# Tuning an antibody Fv against a bacterial DNA topoisomerase

Target, bacterial DNA topoisomerase (ATP-hydrolyzing), possibly a single domain: MKSFPPRSIPDVRDGLTREERVVLWMLGTLERERGGRNVPTAMLYGRVVEHIDISVPELQRILARFIGPQG

Starting Fv (heavy chain H: and light chain L:, each numbered sequentially): VH: QVQLVQSGAEVKKPGASVKVSCKAFGYTFTKYYMHWVRQAPGQGLEWVGWINPGSGNTNYAQKFQGRVTMTRDTSISTAYMELSRLRSDDTAVYYCARESILIGAFTIWGQGTMVTVSS VL: DIQMTQSPSSVSASVGDRVTIACRASESIYNYLNWYQQRPGKAPQLLIYAASSLHSGVPSRFSGSGSGTDFTLTINSLQPEDFATYYCQQNLGPHDTFGGGTKLEIK

The predicted pose of the binder on its target:
């Protein structure tokens, strides 16, 4: 994985960064693959890092913002 | 401390029903999926299904569709599994297990409830 | 449902040996594979999640590897307390499934 270009600014239409979009998109994808069952953070992280350079704490902060506390 | 405490052993006749309880302590009951797993004497683990205690939504292994019902009572942090039309091959230890939000595996298990089905 | 095939069904080994246990999925499950240890008369305990991640408190002599359909649990330098039955479990889809188990007996 190489360095990413400068972090994108939030989209004016919904206020989401590129990183937030990838996380939410992947979460939705995995939820569908799992038949609507919750998606464990470790599972989500393994798929998200294929698309963006993000740490586990950064992922957890995004999840906490949009879907509540992680257990 | 985080723990799951299950109801006591049951002896049933074929054709009857059994309802096993699993009371949660030390955590927010509605936050974590609860699974039921059974194990016949000398045999392996067999997944029965899960319940989301927050929503009440359930999902059952195909083998148990139509015979198992999983419910919960959030006021007492207790999950239930009811299995109907019992057969001798339903004799097993029935475990409840909590799924970890972070890792998705079953990190907390109840002590097991022996259900014996005999004529 | 995804079928999980575990081999061997039993194995005898000596303290200090290296033991490997295999688990195969009927279709790709990526790395969504967990390993559990069950001692006689006890509830199962988690060893490894996500194919290779060691659960907290599990000794480093345990390791997991594999992805897709073929997975391995390895115990390096087998200890007397490792006498138990080991189960793999897939958690990719809406339904979980366990392997049939591998009983590890100490010679």
């Amino acid at each position: 994985m190489k360095s990413f270009p400068p972090r994108s600014i939030p989209d004016v239409r919904d206020g989401l960064t590129r990183e937030e979009r990838v996380v939410l998109w992947m979460l939705g994808t995995l939820e569908r693959e799992r038949g609507g069952r919750n998606v464990p953070t470790a599972m989500l992280y393994g798929r998200v890092v294929e698309h963006i350079d993000i740490s586990v704490p950064e992922l957890q902060r995004i999840l906490a913002r949009f879907i509540g506390p992680q257990g | 401390q985080v723990q799951l405490v299950q109801s006591g052993a049951e002896v049933k006749k074929p054709g009857a029903s059994v309802k096993v309880s699993c009371k949660a302590f030390g955590y927010t009951f509605t936050k974590y999926y609860m699974h039921w797993v059974r194990q016949a004497p000398g045999q392996g683990l067999e997944w029965v299904g899960w319940i989301n205690p927050g929503s009440g939504n359930t999902n059952y292994a195909q083998k148990f569709q139509g015979r198992v019902t999983m419910t919960r009572d959030t006021s007492i942090s207790t999950a239930y599994m009811e299995l109907s039309r019992l057969r001798s091959d339903d004799t097993a230890v029935y475990y409840c297990a909590r799924e970890s939000i972070l890792i998705g595996a079953f990190t907390i298990w109840g002590q097991g409830t022996m259900v014996t089905v005999s004529s | 449902d995804i079928q999980m095939t575990q081999s061997p069904s039993s194995v005898s080994a000596s303290v200090g040996d290296r033991v490997t246990i295999a688990c195969r999925a009927s279709e790709s499950i990526y790395n969504y594979l967990n390993w559990y240890q069950q001692r006689p008369g006890k509830a199962p305990q988690l060893l490894i999640y996500a194919a290779s991640s060691l659960h907290s408190g599990v000794p480093s002599r345990f390791s997991g590897s594999g992805s897709g359909t073929d997975f391995t649990l390895t115990i390096n330098s087998l200890q007397p307390e490792d006498f138990a039955t080991y189960y793999c479990q897939q958690n990719l889809g809406p339904h979980d499934t366990f392997g049939g188990g591998t009983k590890l007996e100490i010679k």

All structures and binding effects described here were predicted by a model, not measured in a laboratory.

## Variant 1: H:I103L and L:Y32F

H:Ile103 in CDR-H3 grazed target Pro40 and Ala42, while L:Tyr32 in CDR-L1 rested against target Met43. With leucine and phenylalanine in their places, predicted affinity was lower, and the starting Fv remained the parent sequence. The variant could not be placed reliably on the target, leaving the cause unclear.

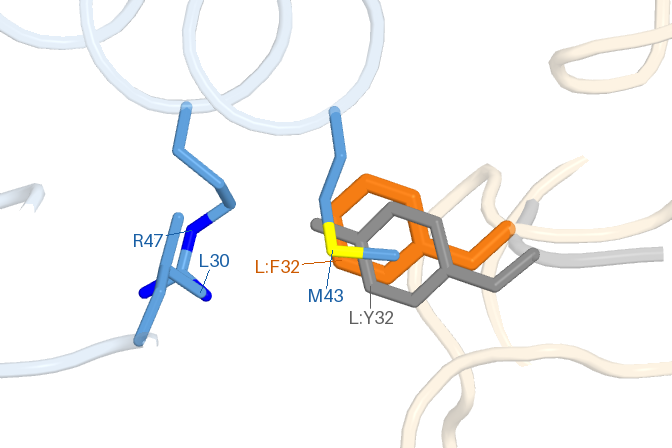
L:Y32F, with the old side chain gray, the new one orange, and target Leu30, Met43 and Arg47 blue. In every panel, a dashed line is a polar contact in that particular model; some don't hold up in repeat predictions, and the text doesn't count them.

## Variant 2: L:Y49W

Tryptophan replaced the framework residue L:Tyr49, which only just reached target Ala42. The change was predicted to boost binding and entered the parent sequence. L:Trp49 lay against Ala42, suggesting that its larger ring covered this small nonpolar side chain better.

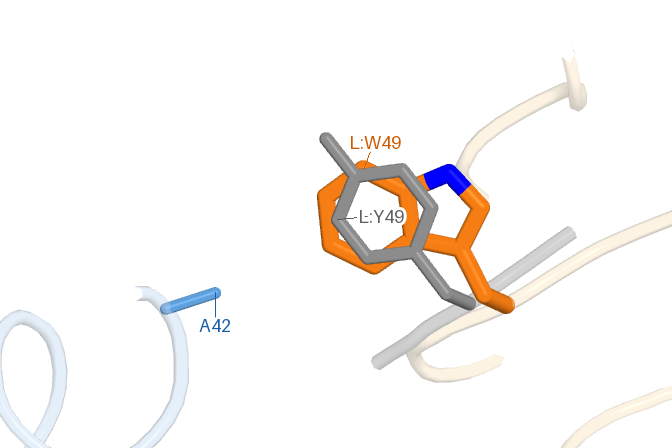
L:Y49W beside target Ala42.

## Variant 3: H:W50T

H:Trp50 in CDR-H2, which leaned on target Gly36 and Arg37, became threonine. This variant was expected to be a much weaker binder and was discarded. No dependable binding mode emerged. Threonine was probably too small to replace the broad aromatic surface that tryptophan offered the arginine.

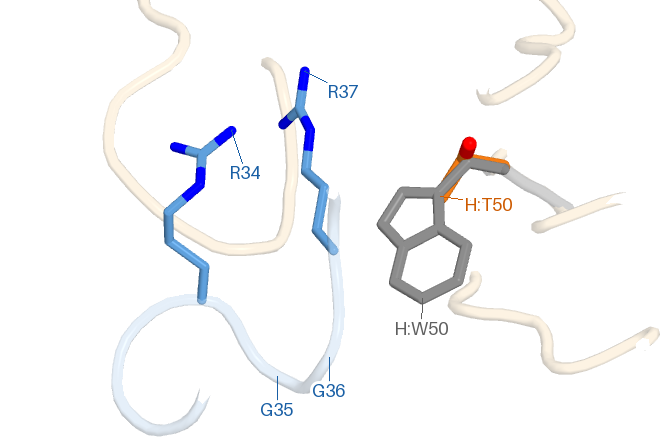
H:W50T overlaid on the parent's pose, with target Arg34, Gly35, Gly36 and Arg37.

## Variant 4: L:Y32F

L:Tyr32, still against target Met43, was changed to phenylalanine, this time alone. Predicted affinity was far lower, so tyrosine stayed. Only a hydroxyl had been removed, yet the model found no convincing complex. The contacts did not explain this.

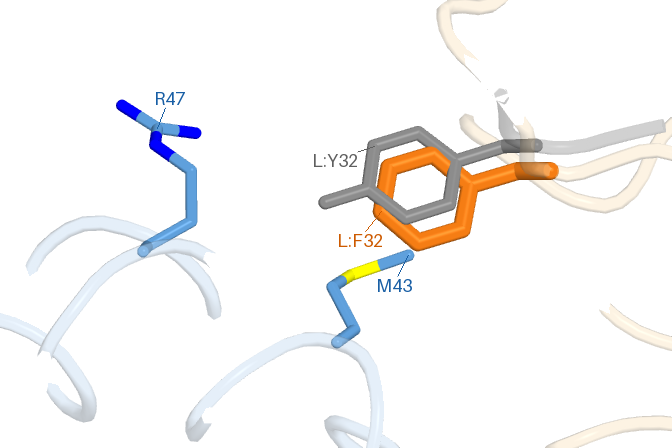
L:Y32F near target Met43 and Arg47.

## Variant 5: H:L102I and L:G93P

H:Leu102 in CDR-H3 formed backbone-to-backbone hydrogen bonds with target Thr41 and Ala42, and the backbone of L:Gly93 in CDR-L3 bonded to target Arg37. Introducing isoleucine and proline was predicted to diminish binding sharply, and neither was kept. The variant's placement was uncertain. Both new residues restrict backbone geometry, so either could have distorted a binding loop.

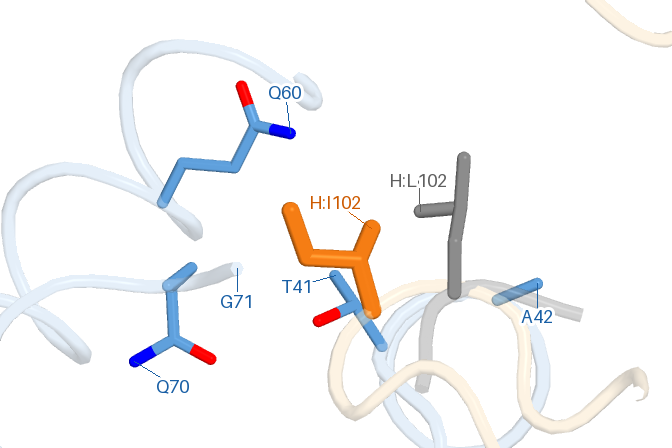
H:L102I with target Thr41, Ala42 and Gly71.

## Variant 6: H:G104D and H:F106E

In CDR-H3, H:Gly104 lightly touched target Arg37 and Pro40, and H:Phe106 brushed Arg37. Making both acidic was expected to hurt, and the parent sequence stood. The Fv adopted a different pose in which neither acid held a steady target contact. Losing glycine's flexibility or phenylalanine's bulk may have reshaped the loop.

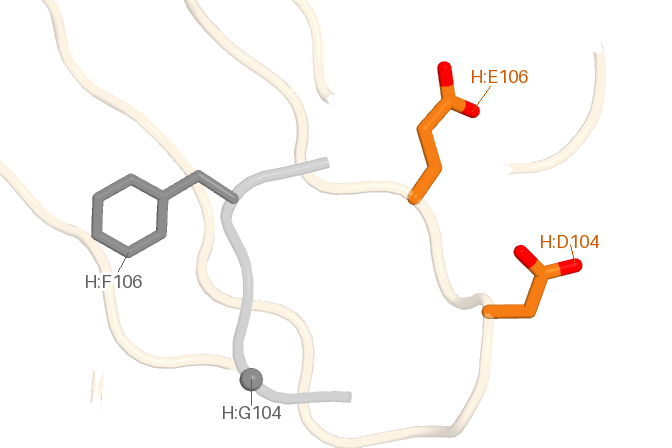
H:G104D and H:F106E, with the parent overlaid on the new pose and no target residue near enough to draw.

## Variant 7: L:L92P

Proline replaced L:Leu92 in CDR-L3, whose backbone hydrogen-bonded to target Arg34. Predicted affinity was lower, and the change was dropped. L:Pro92 merely skimmed target Arg34 and Met43, and H:Tyr33 lost a hydrogen bond to the backbone of target Gly36. Proline's ring likely prevented the backbone arrangement that engaged Arg34.

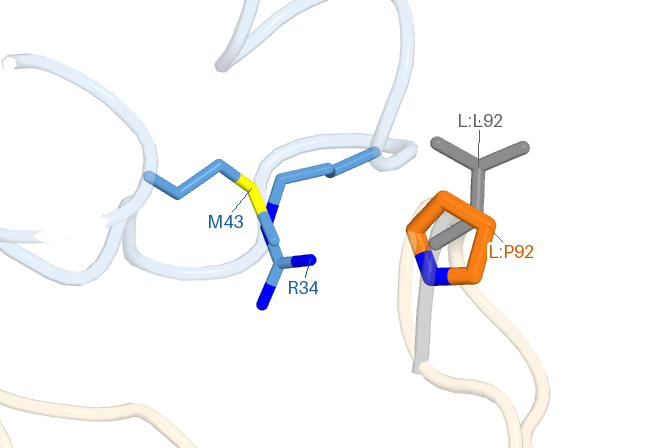
L:L92P beside target Arg34 and Met43.

## Variant 8: H:L102D, L:L92Y and L:H95K

Through their backbones, H:Leu102 held target Thr41 and Ala42, and L:Leu92 held target Arg34. L:His95 in CDR-L3 grazed target Arg37. With aspartate, tyrosine and lysine respectively, the variant was expected to be a stronger binder and became the parent sequence.

Those contacts persisted, and L:Tyr92 added a hydrogen bond to target Glu33. L:Tyr30 and L:Tyr32 settled against target Arg47, H:Tyr33 switched its hydrogen bond from the backbone of target Gly36 to that of Asn38, and H:Glu99 lost a salt bridge to Arg34. Tyrosine's polar tip plausibly contributed, but no change was tested alone.

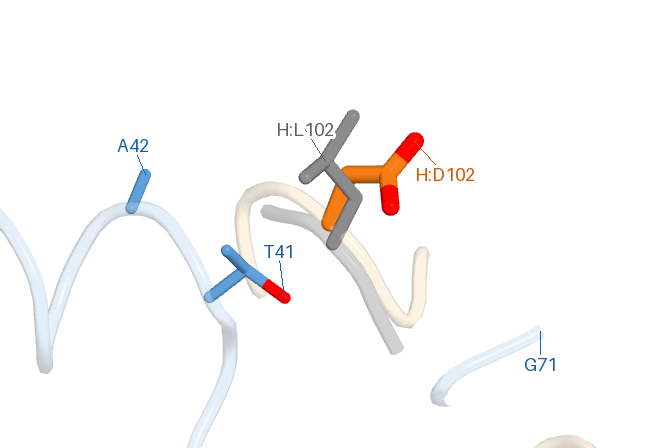
H:L102D with target Thr41, Ala42 and Gly71.

## Variant 9: L:P94Y

L:Pro94 in CDR-L3, nestled against target Arg34 and Gly35, became tyrosine. This was expected to hurt greatly, so proline was retained. L:Tyr94 kept those neighbors and also met target Arg37, including through a backbone hydrogen bond. The contacts therefore did not account for the loss; perhaps proline's rigidity supported the loop.

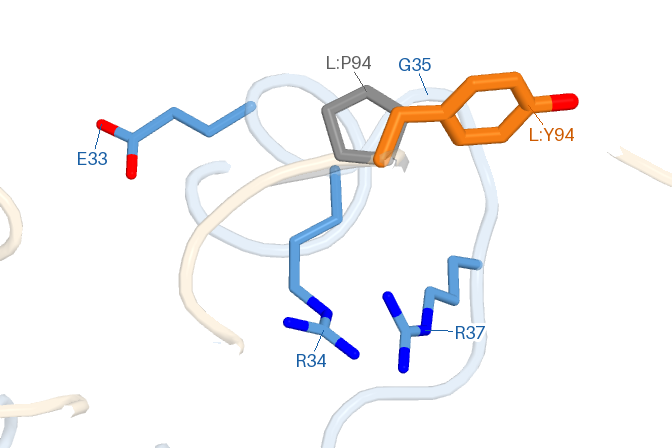
L:P94Y among target Glu33, Arg34, Gly35 and Arg37.

## Variant 10: H:Y33E and L:Y30R

H:Tyr33 in CDR-H1 lay against target Arg37 and Asn38 and bonded to the latter's backbone, while L:Tyr30 in CDR-L1 rested on target Arg47. Changing them to glutamate and arginine left predicted affinity about the same, and the parent sequence was kept.

H:Glu33 preserved the Asn38 contacts and formed a salt bridge with Arg37. L:Arg30 paired with target Glu50 but sat against the like-charged Arg47. Hydrogen bonds from L:Tyr32 to the target Met43 backbone and from L:Tyr92 to target Glu33 disappeared, so gains and losses may have canceled.

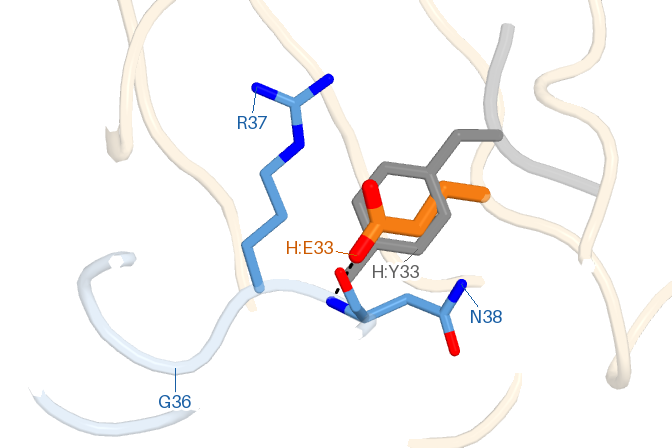
H:Y33E near target Gly36, Arg37 and Asn38.

## Variant 11: H:E99S, L:Y32K and L:P94G

H:Glu99 in CDR-H3 made a salt bridge with target Arg37 and a hydrogen bond to Asn38. L:Tyr32 contacted target Met43 and Arg47, and L:Pro94 met target Arg34 and Gly35. Serine, lysine and glycine together were predicted to diminish binding severely and were rejected. No reliable complex was found. Possible causes included lost charge pairing, lysine repelling Arg47, and a looser CDR-L3.

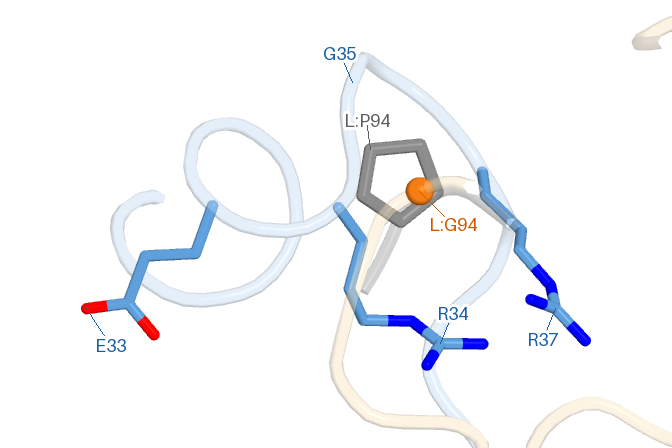
L:P94G overlaid on the parent's pose, with target Glu33, Arg34, Gly35 and Arg37.

## Variant 12: H:P53A and L:Y32A

H:Pro53 in CDR-H2 had no lasting target contact, whereas L:Tyr32 lay against target Met43 and Arg47 and bonded to the Met43 backbone. With alanine at both positions, predicted affinity was higher, making this the new parent sequence.

H:Ala53 also made no steady contact, and L:Ala32 scarcely reached Met43, so the contacts offered no explanation. Either change might have let the loops settle more favorably. Despite the earlier phenylalanine result, L:Tyr32 was dispensable in this setting.

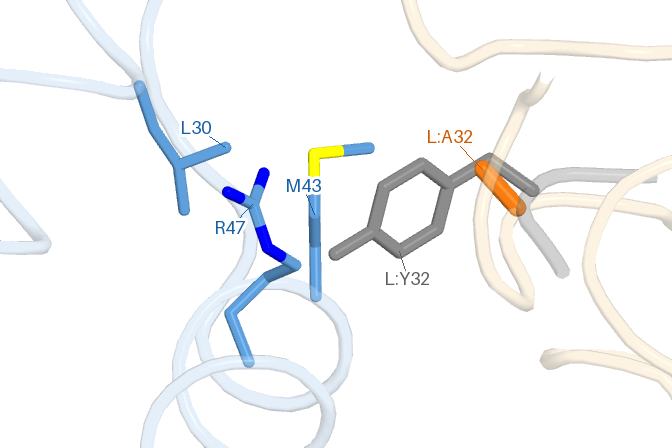
L:Y32A with target Leu30, Met43 and Arg47.

## Variant 13: H:G104V and L:P94Q

H:Gly104 brushed target Pro40, while L:Pro94 rested on target Arg34 and now bonded through its backbone to Arg37. The variant carrying valine and glutamine was expected to be a far weaker binder and was set aside.

H:Val104 pressed against target Asn38 and Pro40, and L:Gln94 touched Arg34 and Gly35 without the Arg37 bond. Although new contacts appeared elsewhere, H:Tyr33 let go of Asn38 and H:Asp102 lost its backbone bond to target Thr41. Added bulk or the missing proline may have shifted the loops.

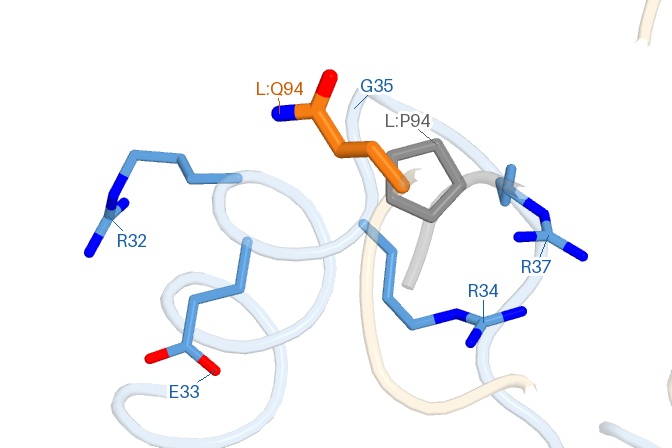
L:P94Q near target Arg34, Gly35 and Arg37.

## Variant 14: H:W50E, H:E99I and L:Y92M

H:Trp50 lay against target Arg37, H:Glu99 paired with its charge, and L:Tyr92 hydrogen-bonded to target Glu33 and Arg34. After changes to glutamate, isoleucine and methionine, predicted affinity was much lower, and the parent sequence stayed. The model could not settle on a placement. Dismantling the Arg37 site was a plausible cause, though methionine also lacked the hydroxyl to engage Glu33.

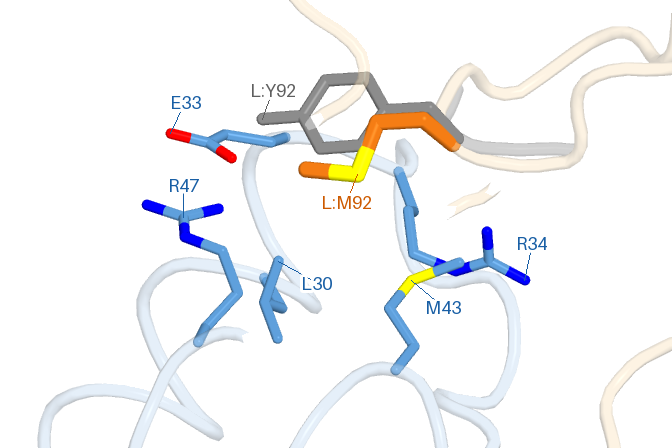
L:Y92M overlaid on the parent's pose, with target Glu33, Arg34 and Met43.

## Variant 15: H:I101N, H:D102L and L:Y92P

H:Ile101 in CDR-H3 grazed target Pro40 and Thr41, H:Asp102 made backbone bonds with target Thr41 and Ala42, and L:Tyr92 bonded to target Glu33 and Arg34. Substituting asparagine, leucine and proline was expected to hurt, and none was adopted.

H:Asn101 made only light contacts, and H:Leu102 kept the backbone bonds. L:Pro92 lost tyrosine's hydrogen bonds, and L:Pro94 lost its bond to target Arg37. Given variant 7, the new proline was the likeliest cause.

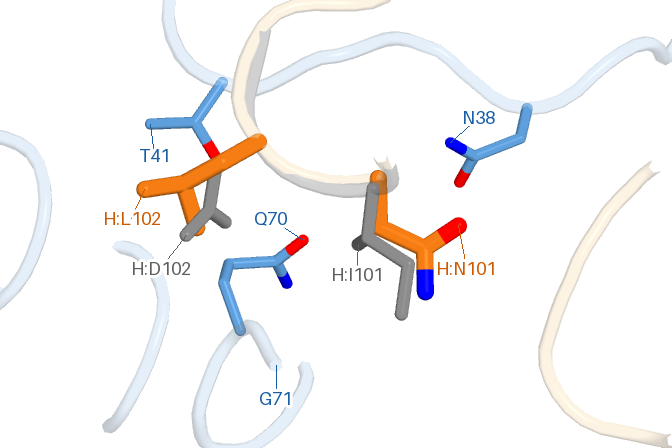
H:D102L and H:I101N with target Asn38, Thr41, Gln70 and Gly71.

## The final design and what the target favors

Variant 12 was the best overall, carrying H:P53A, H:L102D, L:Y32A, L:Y49W, L:L92Y and L:H95K. Its predicted affinity was far higher than that of the starting Fv, with moderate confidence in the modeled interface.

Final sequence: VH: QVQLVQSGAEVKKPGASVKVSCKAFGYTFTKYYMHWVRQAPGQGLEWVGWINAGSGNTNYAQKFQGRVTMTRDTSISTAYMELSRLRSDDTAVYYCARESIDIGAFTIWGQGTMVTVSS VL: DIQMTQSPSSVSASVGDRVTIACRASESIYNALNWYQQRPGKAPQLLIWAASSLHSGVPSRFSGSGSGTDFTLTINSLQPEDFATYYCQQNYGPKDTFGGGTKLEIK

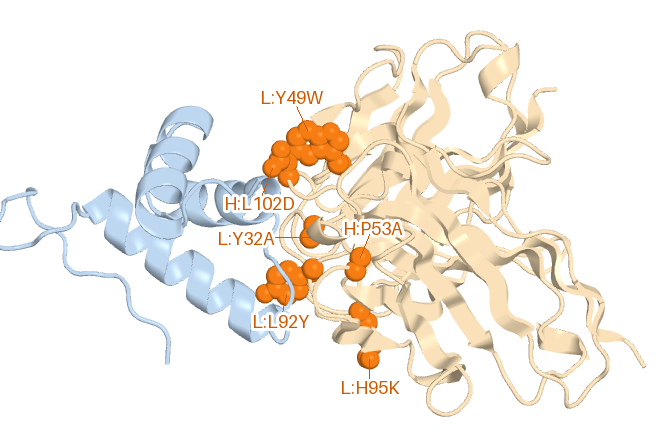
The final complex, with the target pale blue, the binder pale orange, and side chains that differ from the start as orange spheres.

The predictions favored surrounding target Arg37 with aromatic surface from H:Trp50 and negative charge from H:Glu99 and L:Asp96. H:Tyr33 joined them, although glutamate was tolerated there in a paired change.

Backbone hydrogen bonds carried much of the rest, linking L:Asn91 through L:Pro94 to target Arg34 and Arg37, and H:102, as either leucine or aspartate, to target Thr41 and Ala42. A large aromatic at L:49, against Ala42, was the only gain traced to a single change. The favored design also placed L:Tyr92 beside target Glu33 and L:Tyr30 against target Arg47, with a small alanine at L:32.

The predictions disfavored threonine at H:50, phenylalanine at L:32, proline at L:92 and tyrosine at L:94. Other replacements of L:Pro94, and those of H:Glu99, H:Gly104 or L:Gly93, also looked risky, though they were tried only in combination. Preserving loop shape appeared to matter more than adding contacts.